# Side-chain swaps in a minibinder against a winged helix-turn-helix protein

The target is a winged helix-turn-helix domain-containing protein from Candidatus Borrarchaeum sp., possibly a single domain of it.

Target sequence: MAAVEEIDVSREFRPITVEKKIPPSARVVYDLLKKNGPLTAKDILRQCNLAPRTVRYALKKLLDGELIRRLPNLSDMRQNIYLLREVN

Starting binder, the initial template: SSSSEEEFAAVPFTPEILEQYLKAGEKYALSGIHLAHLQGKSAREVVAMASTPELREKLKRMVEQALKEVDPKDEDLVRFIRELLALLQ

This is the structural model for those sequences.
Amino acid sequence: MAAVEEIDVSREFRPITVEKKIPPSARVVYDLLKKNGPLTAKDILRQCNLAPRTVRYALKKLLDGELIRRLPNLSDMRQNIYLLREVN
Amino acid sequence: SSSSEEEFAAVPFTPEILEQYLKAGEKYALSGIHLAHLQGKSAREVVAMASTPELREKLKRMVEQALKEVDPKDEDLVRFIRELLALLQ
Repeated sequence: MAAVEEIDVSREFRPITVEKKIPPSARVVYDLLKKNGPLTAKDILRQCNLAPRTVRYALKKLLDGELIRRLPNLSDMRQNIYLLREVN
Repeated sequence: SSSSEEEFAAVPFTPEILEQYLKAGEKYALSGIHLAHLQGKSAREVVAMASTPELREKLKRMVEQALKEVDPKDEDLVRFIRELLALLQ
């Protein structure tokens, strides 16, 4: 009986990847969302010293990494709201 | 990603999502309440998500702010907000 135990490794590593795999700018944005809850890109720009291109890059990295979610702002559909991805 | 309905369906309204909105204080109050409504949550379900007295008080303030911001012509949403307020009294 040859049991290969590859199956569980991926599930155990998800919580750690935030610290190891995102650029410093994405870390700044992530921490803002953790502290303040939902924010638009405009809110993020007002609360940190990052350039608009850097904020867009940070948000892309966080979205691609499945660390945050994007929702329409239902009070102003021209803007998106960003928030931490729920953990279950 | 061209449809806003698909984005709404991808983000369920859970206690964790509510708690994030409550951290923002009253800033996105209407948007958070509206999301709960569009996701089909009842007022009782939303209030039940506020599991501590502190969260319940924050939710009450959020709902009060949403009532100030809501378009009065959106009668279904106004009714939902008022149901929330009634449960939070």

Every structure and binding effect described here is a computer prediction, not a measurement.

## Helix 2 against the target's strand

Gln20Met alters binder helix 2, where the glutamine lies against the target's Leu83 and Leu84 and hydrogen-bonds to the Leu84 backbone. The variant scores below the template, and its placement on the target is uncertain. Methionine has a similar reach but lacks the amide, so losing that bond is a plausible cause.

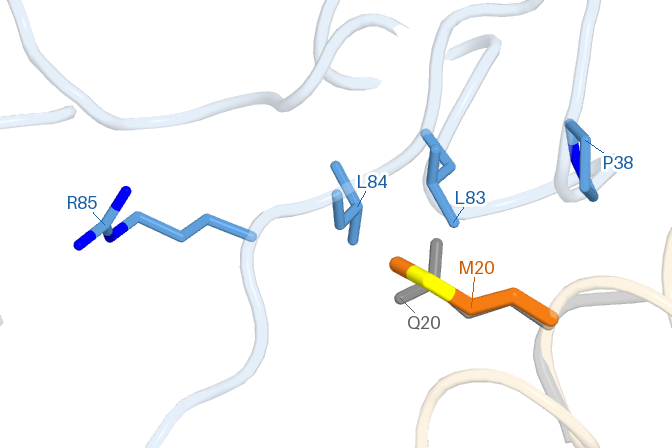
Gln20Met laid onto the template's pose near target Pro38, Leu83, Leu84 and Arg85, with the old side chain gray, the new one orange and target residues blue. Only one of the repeated predictions is pictured each time, with dashes for its possible hydrogen bonds; the text follows the consensus of the predictions, so the two can differ.

Ile17Tyr, a turn earlier in the helix, replaces a side chain resting on target Leu83. This swap is computed to be unfavorable. No reliable pose emerges, so it is only a guess that the longer, polar-tipped ring fits poorly where isoleucine sits.

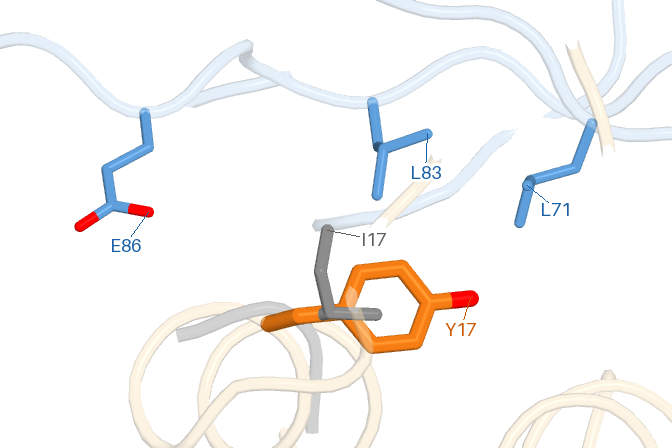
Ile17Tyr beside target Leu71, Leu83 and Glu86.

## The patches around target Pro72 and Pro38

Phe8Tyr adds a hydroxyl to a ring in binder helix 1 that contacts target Pro72 and Leu74. The variant is far superior by the score and becomes the template. Tyrosine keeps those contacts, reaches Leu71 and hydrogen-bonds to the Pro72 backbone. Elsewhere, binder Ser4 and Glu7 settle against Pro72 and binder Tyr28 meets Asn73, while Gln20 leaves target Leu83. The hydroxyl probably anchors the ring to an available backbone group without sacrificing nonpolar packing.

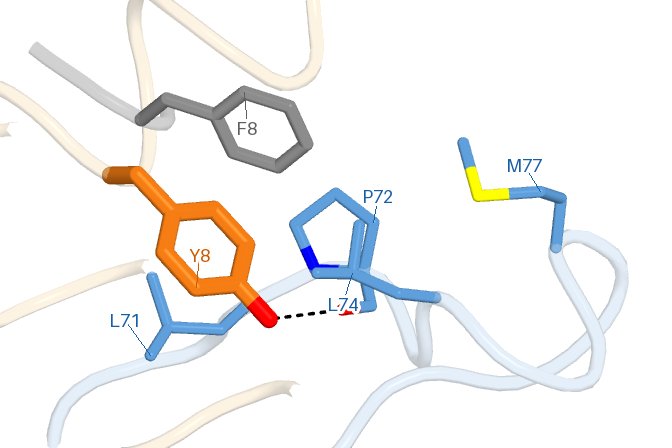
Phe8Tyr among target Leu71, Pro72, Leu74 and Met77.

Tyr21Phe removes a hydroxyl in binder helix 2, from a ring that leans on target Pro38. It scores above the template and is carried forward. The phenylalanine touches Ile81 and Leu83 as well as Pro38. Polar links also show up from binder Glu7 to target Arg70, Ser31 to the target's Leu74 backbone, and binder Glu69 to target Ser75. This nonpolar patch likely accepts a bare ring more readily than a hydroxyl that needs a partner.

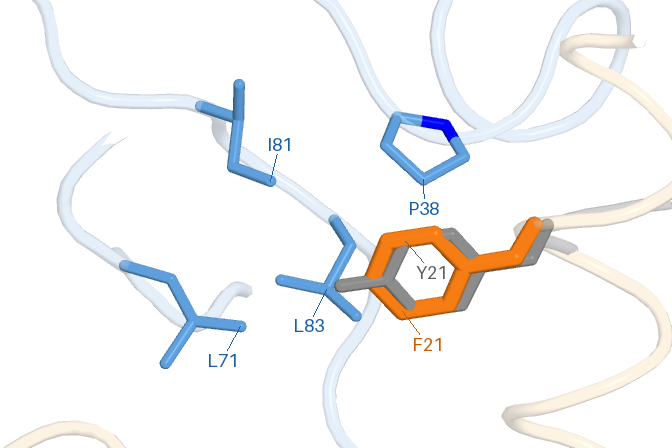
Tyr21Phe facing target Pro38, Leu71, Ile81 and Leu83.

Phe21Val puts a small branched side chain in place of the ring spanning target Pro38, Ile81 and Leu83. The result falls far below the template, with no dependable binding arrangement predicted. Valine is nonpolar too, but presumably too short to bridge these residues.

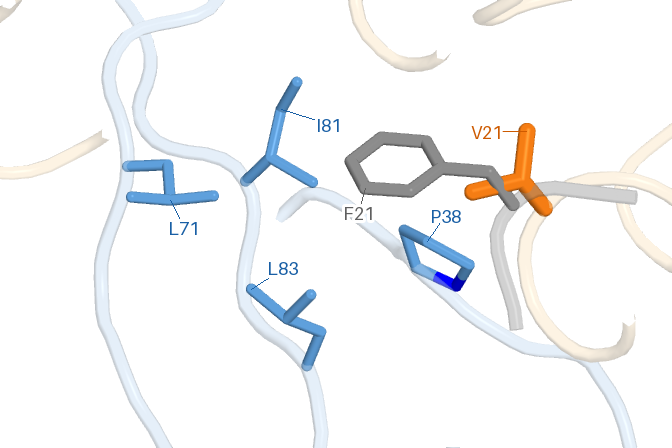
Phe21Val with target Pro38, Leu71, Ile81 and Leu83.

Ser4Val changes a residue near the start of binder helix 1 that touches target Pro72. The swap is computed to be favorable, and the template now includes it. Pro72 remains the partner, and valine's methyl groups may suit the proline ring better than a hydroxyl does.

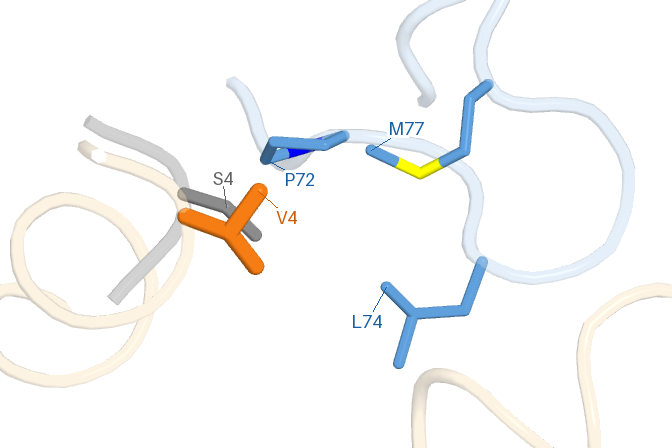
Ser4Val near target Pro72, Leu74 and Met77.

## The end of helix 2 and helix 3

Ala24Ser affects a binder residue in helix 2 whose backbone hydrogen-bonds to that of target Asn36. The score is essentially unchanged, so alanine stays. Serine bonds to the backbones of Asn36 and Pro38, but the gain may merely repay the cost of taking its hydroxyl out of water.

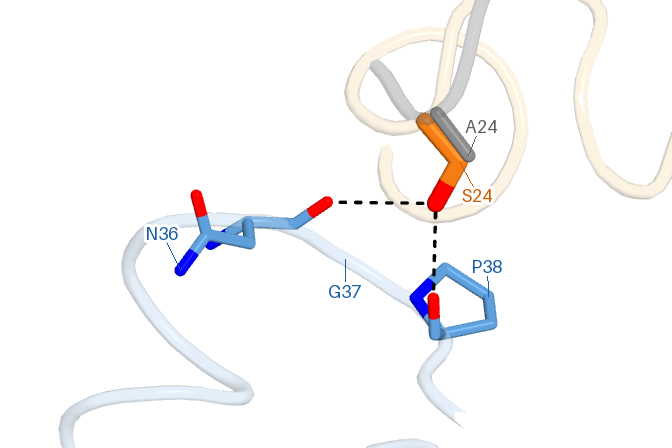
Ala24Ser alongside target Asn36, Gly37 and Pro38.

Leu38Val shortens a side chain in binder helix 3 that has no lasting contact with the target. This variant is superior by the score and takes over as the template. Valine makes no steady contact either, so the interface does not explain the gain; an effect on the binder's own packing is possible.

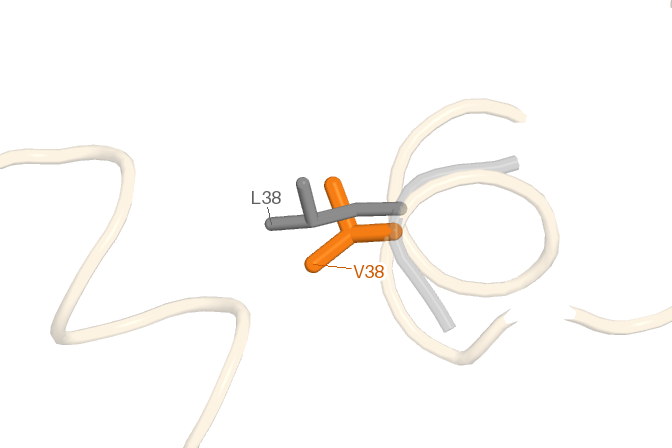
Leu38Val in the binder, with no target residue close enough to draw.

## The face of helix 2 and the following loop

Phe21Trp enlarges the binder ring that covers target Pro38, Ile81 and Leu83. It is computed to be strongly unfavorable. Tryptophan retains only Pro38, binder Ile17 loses target Leu83 and Glu86, and binder Gln20 loses its bond to the Leu84 backbone. The double ring seems too bulky to seat here and may lever the helix away.

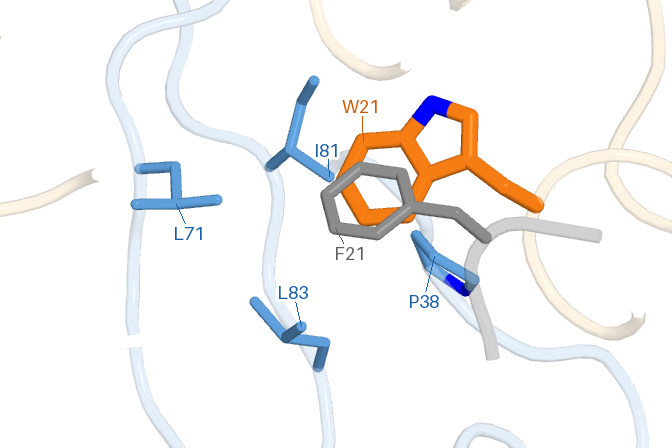
Phe21Trp against target Pro38, Leu71, Ile81 and Leu83.

Gln20Leu replaces the binder glutamine that touches target Leu84 and bonds to its backbone. The variant is inferior by the score. Leucine contacts Leu83 instead, the hydrogen bond is gone, and binder Ile17 parts from target Glu86. With methionine also scoring lower, the amide appears more useful here than extra nonpolar surface.

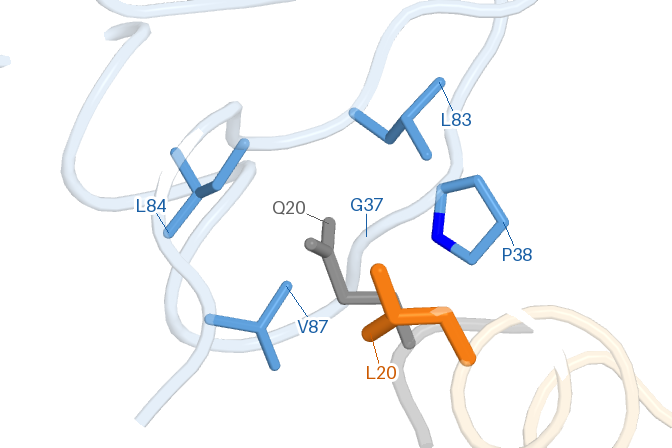
Gln20Leu amid target Gly37, Pro38, Leu83, Leu84 and Val87.

Ala24Leu adds bulk where the binder's alanine, in the current template, only grazes target Asn36 and Pro38. It scores far below the template. Leucine presses against Asn36, while binder Phe21 loses target Ile81. Since serine is tolerated, the likely problem is size: a larger side chain may prop the surfaces apart.

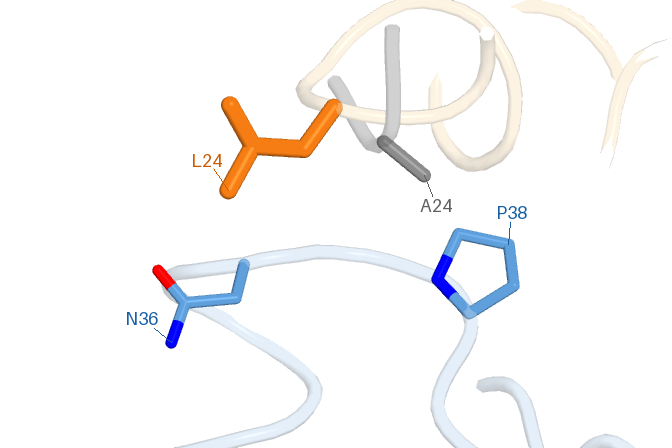
Ala24Leu next to target Asn36 and Pro38.

Tyr28Trp lies in the binder loop after helix 2, where tyrosine contacts target Pro38, Thr40, Asn73 and Ile81 and hydrogen-bonds to Asp43. The variant scores about level with the template, which keeps tyrosine. Tryptophan covers the same residues but bonds to the Pro38 backbone instead of Asp43, apparently an even trade.

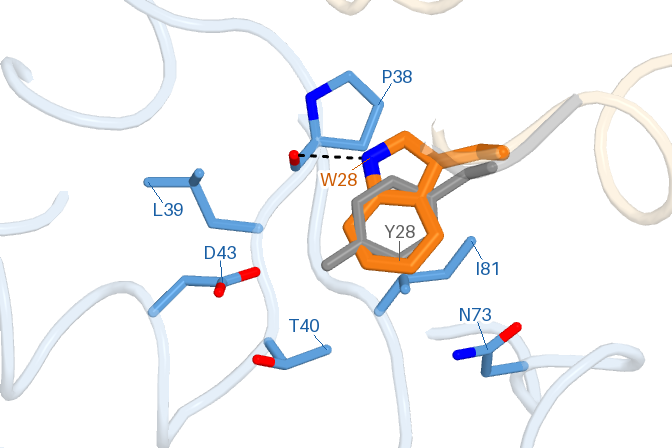
Tyr28Trp surrounded by target Pro38, Leu39, Thr40, Asp43, Asn73 and Ile81.

Phe21Arg brings a positive charge to the binder position resting on target Pro38, Ile81 and Leu83. By the score it is far inferior, and the prediction gives no trustworthy pose. A flexible, charged side chain is probably costly to bury on this nonpolar patch.

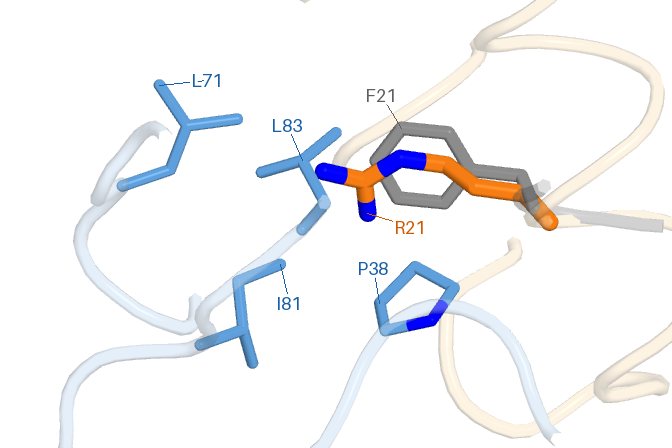
Phe21Arg laid onto the template's pose, with target Pro38, Leu71, Ile81 and Leu83.

## Helix 1 along target Arg69 to Pro72

Glu7Leu removes a binder carboxylate that forms a salt bridge with target Arg70, from a side chain that also touches Pro72. The swap is computed to be unfavorable. Leucine preserves the Pro72 contact but cannot pair with arginine, which suggests that the charge matters.

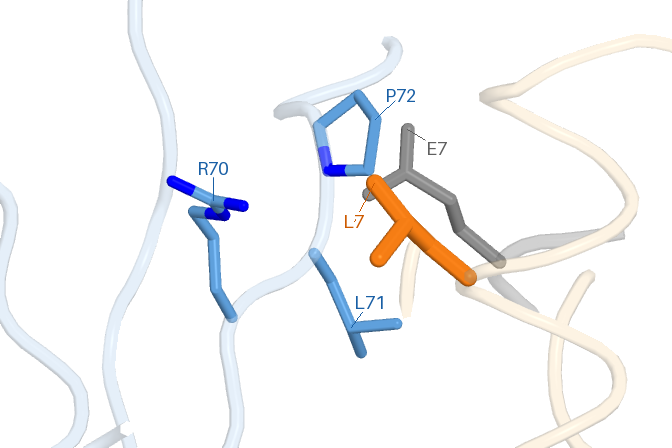
Glu7Leu by target Arg70, Leu71 and Pro72.

Ala10Glu introduces a negative charge at a binder residue that hydrogen-bonds through its backbone to target Arg69. The score hardly moves, and the swap is not kept. The backbone bond persists and no salt bridge forms, so the side chain probably points into solvent.

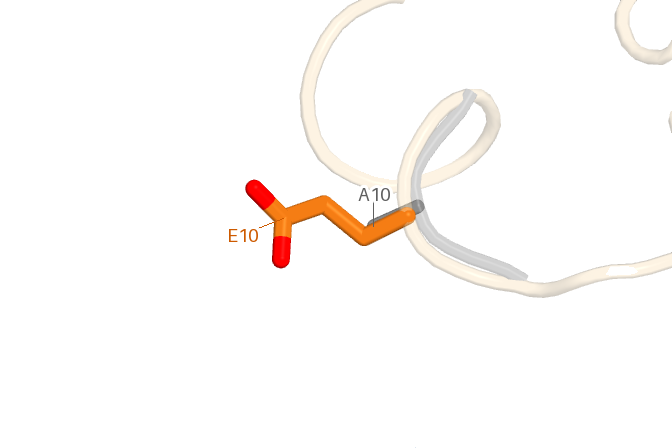
Ala10Glu, with no target residue near enough to draw.

Ala10Met places a long nonpolar side chain at the same binder position, backbone-bonded to target Arg69. It is computed to be neutral, leaving the template as it is. Again only the backbone bond is present, consistent with a contact that depends little on the side chain.

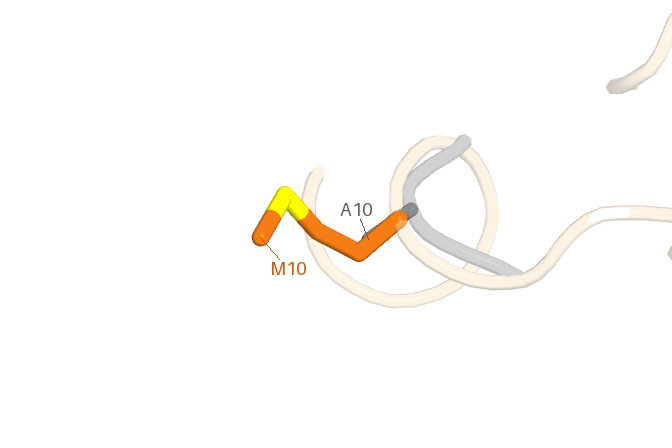
Ala10Met, with no target residue within drawing range.

## The resulting complex

The best design carries Ser4Val/Phe8Tyr/Tyr21Phe/Leu38Val. It scores far above the starting binder, and its interface is predicted with confidence.

Final sequence: SSSVEEEYAAVPFTPEILEQFLKAGEKYALSGIHLAHVQGKSAREVVAMASTPELREKLKRMVEQALKEVDPKDEDLVRFIRELLALLQ

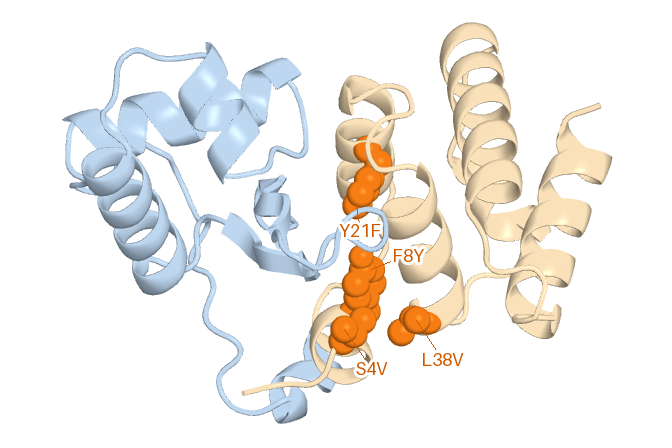
The whole final complex, with the target pale blue, the binder pale orange and the side chains that differ from the start as orange spheres.

## What this target wants from a binder

The predictions favor well-fitted aromatic rings on the target's nonpolar patches. Binder position 8 does best with tyrosine, covering target Leu71, Pro72 and Leu74 while bonding to the backbone. Position 21 prefers phenylalanine over target Pro38, Ile81 and Leu83: tyrosine scores lower, and valine, tryptophan and arginine far lower. Position 28 accepts tyrosine or tryptophan, both rings that can donate a hydrogen bond.

Around these, the predictions favor valine at binder position 4 against target Pro72, glutamate at 7 for Arg70, isoleucine rather than tyrosine at 17, and glutamine at 20 for the Leu84 backbone. Position 24 should stay small, as alanine or serine. Position 10 tolerates alanine, glutamate or methionine, and valine at binder position 38 helps for reasons that remain unclear. Binder Lys27 pairing with target Asp43, and helix 3 lying on target Leu74, also belong to the modelled interface but are untested.

The changes to avoid, by these predictions, are added bulk at positions 17, 21 and 24, a small or charged residue at 21, and nonpolar replacements for the polar partners at 7 and 20.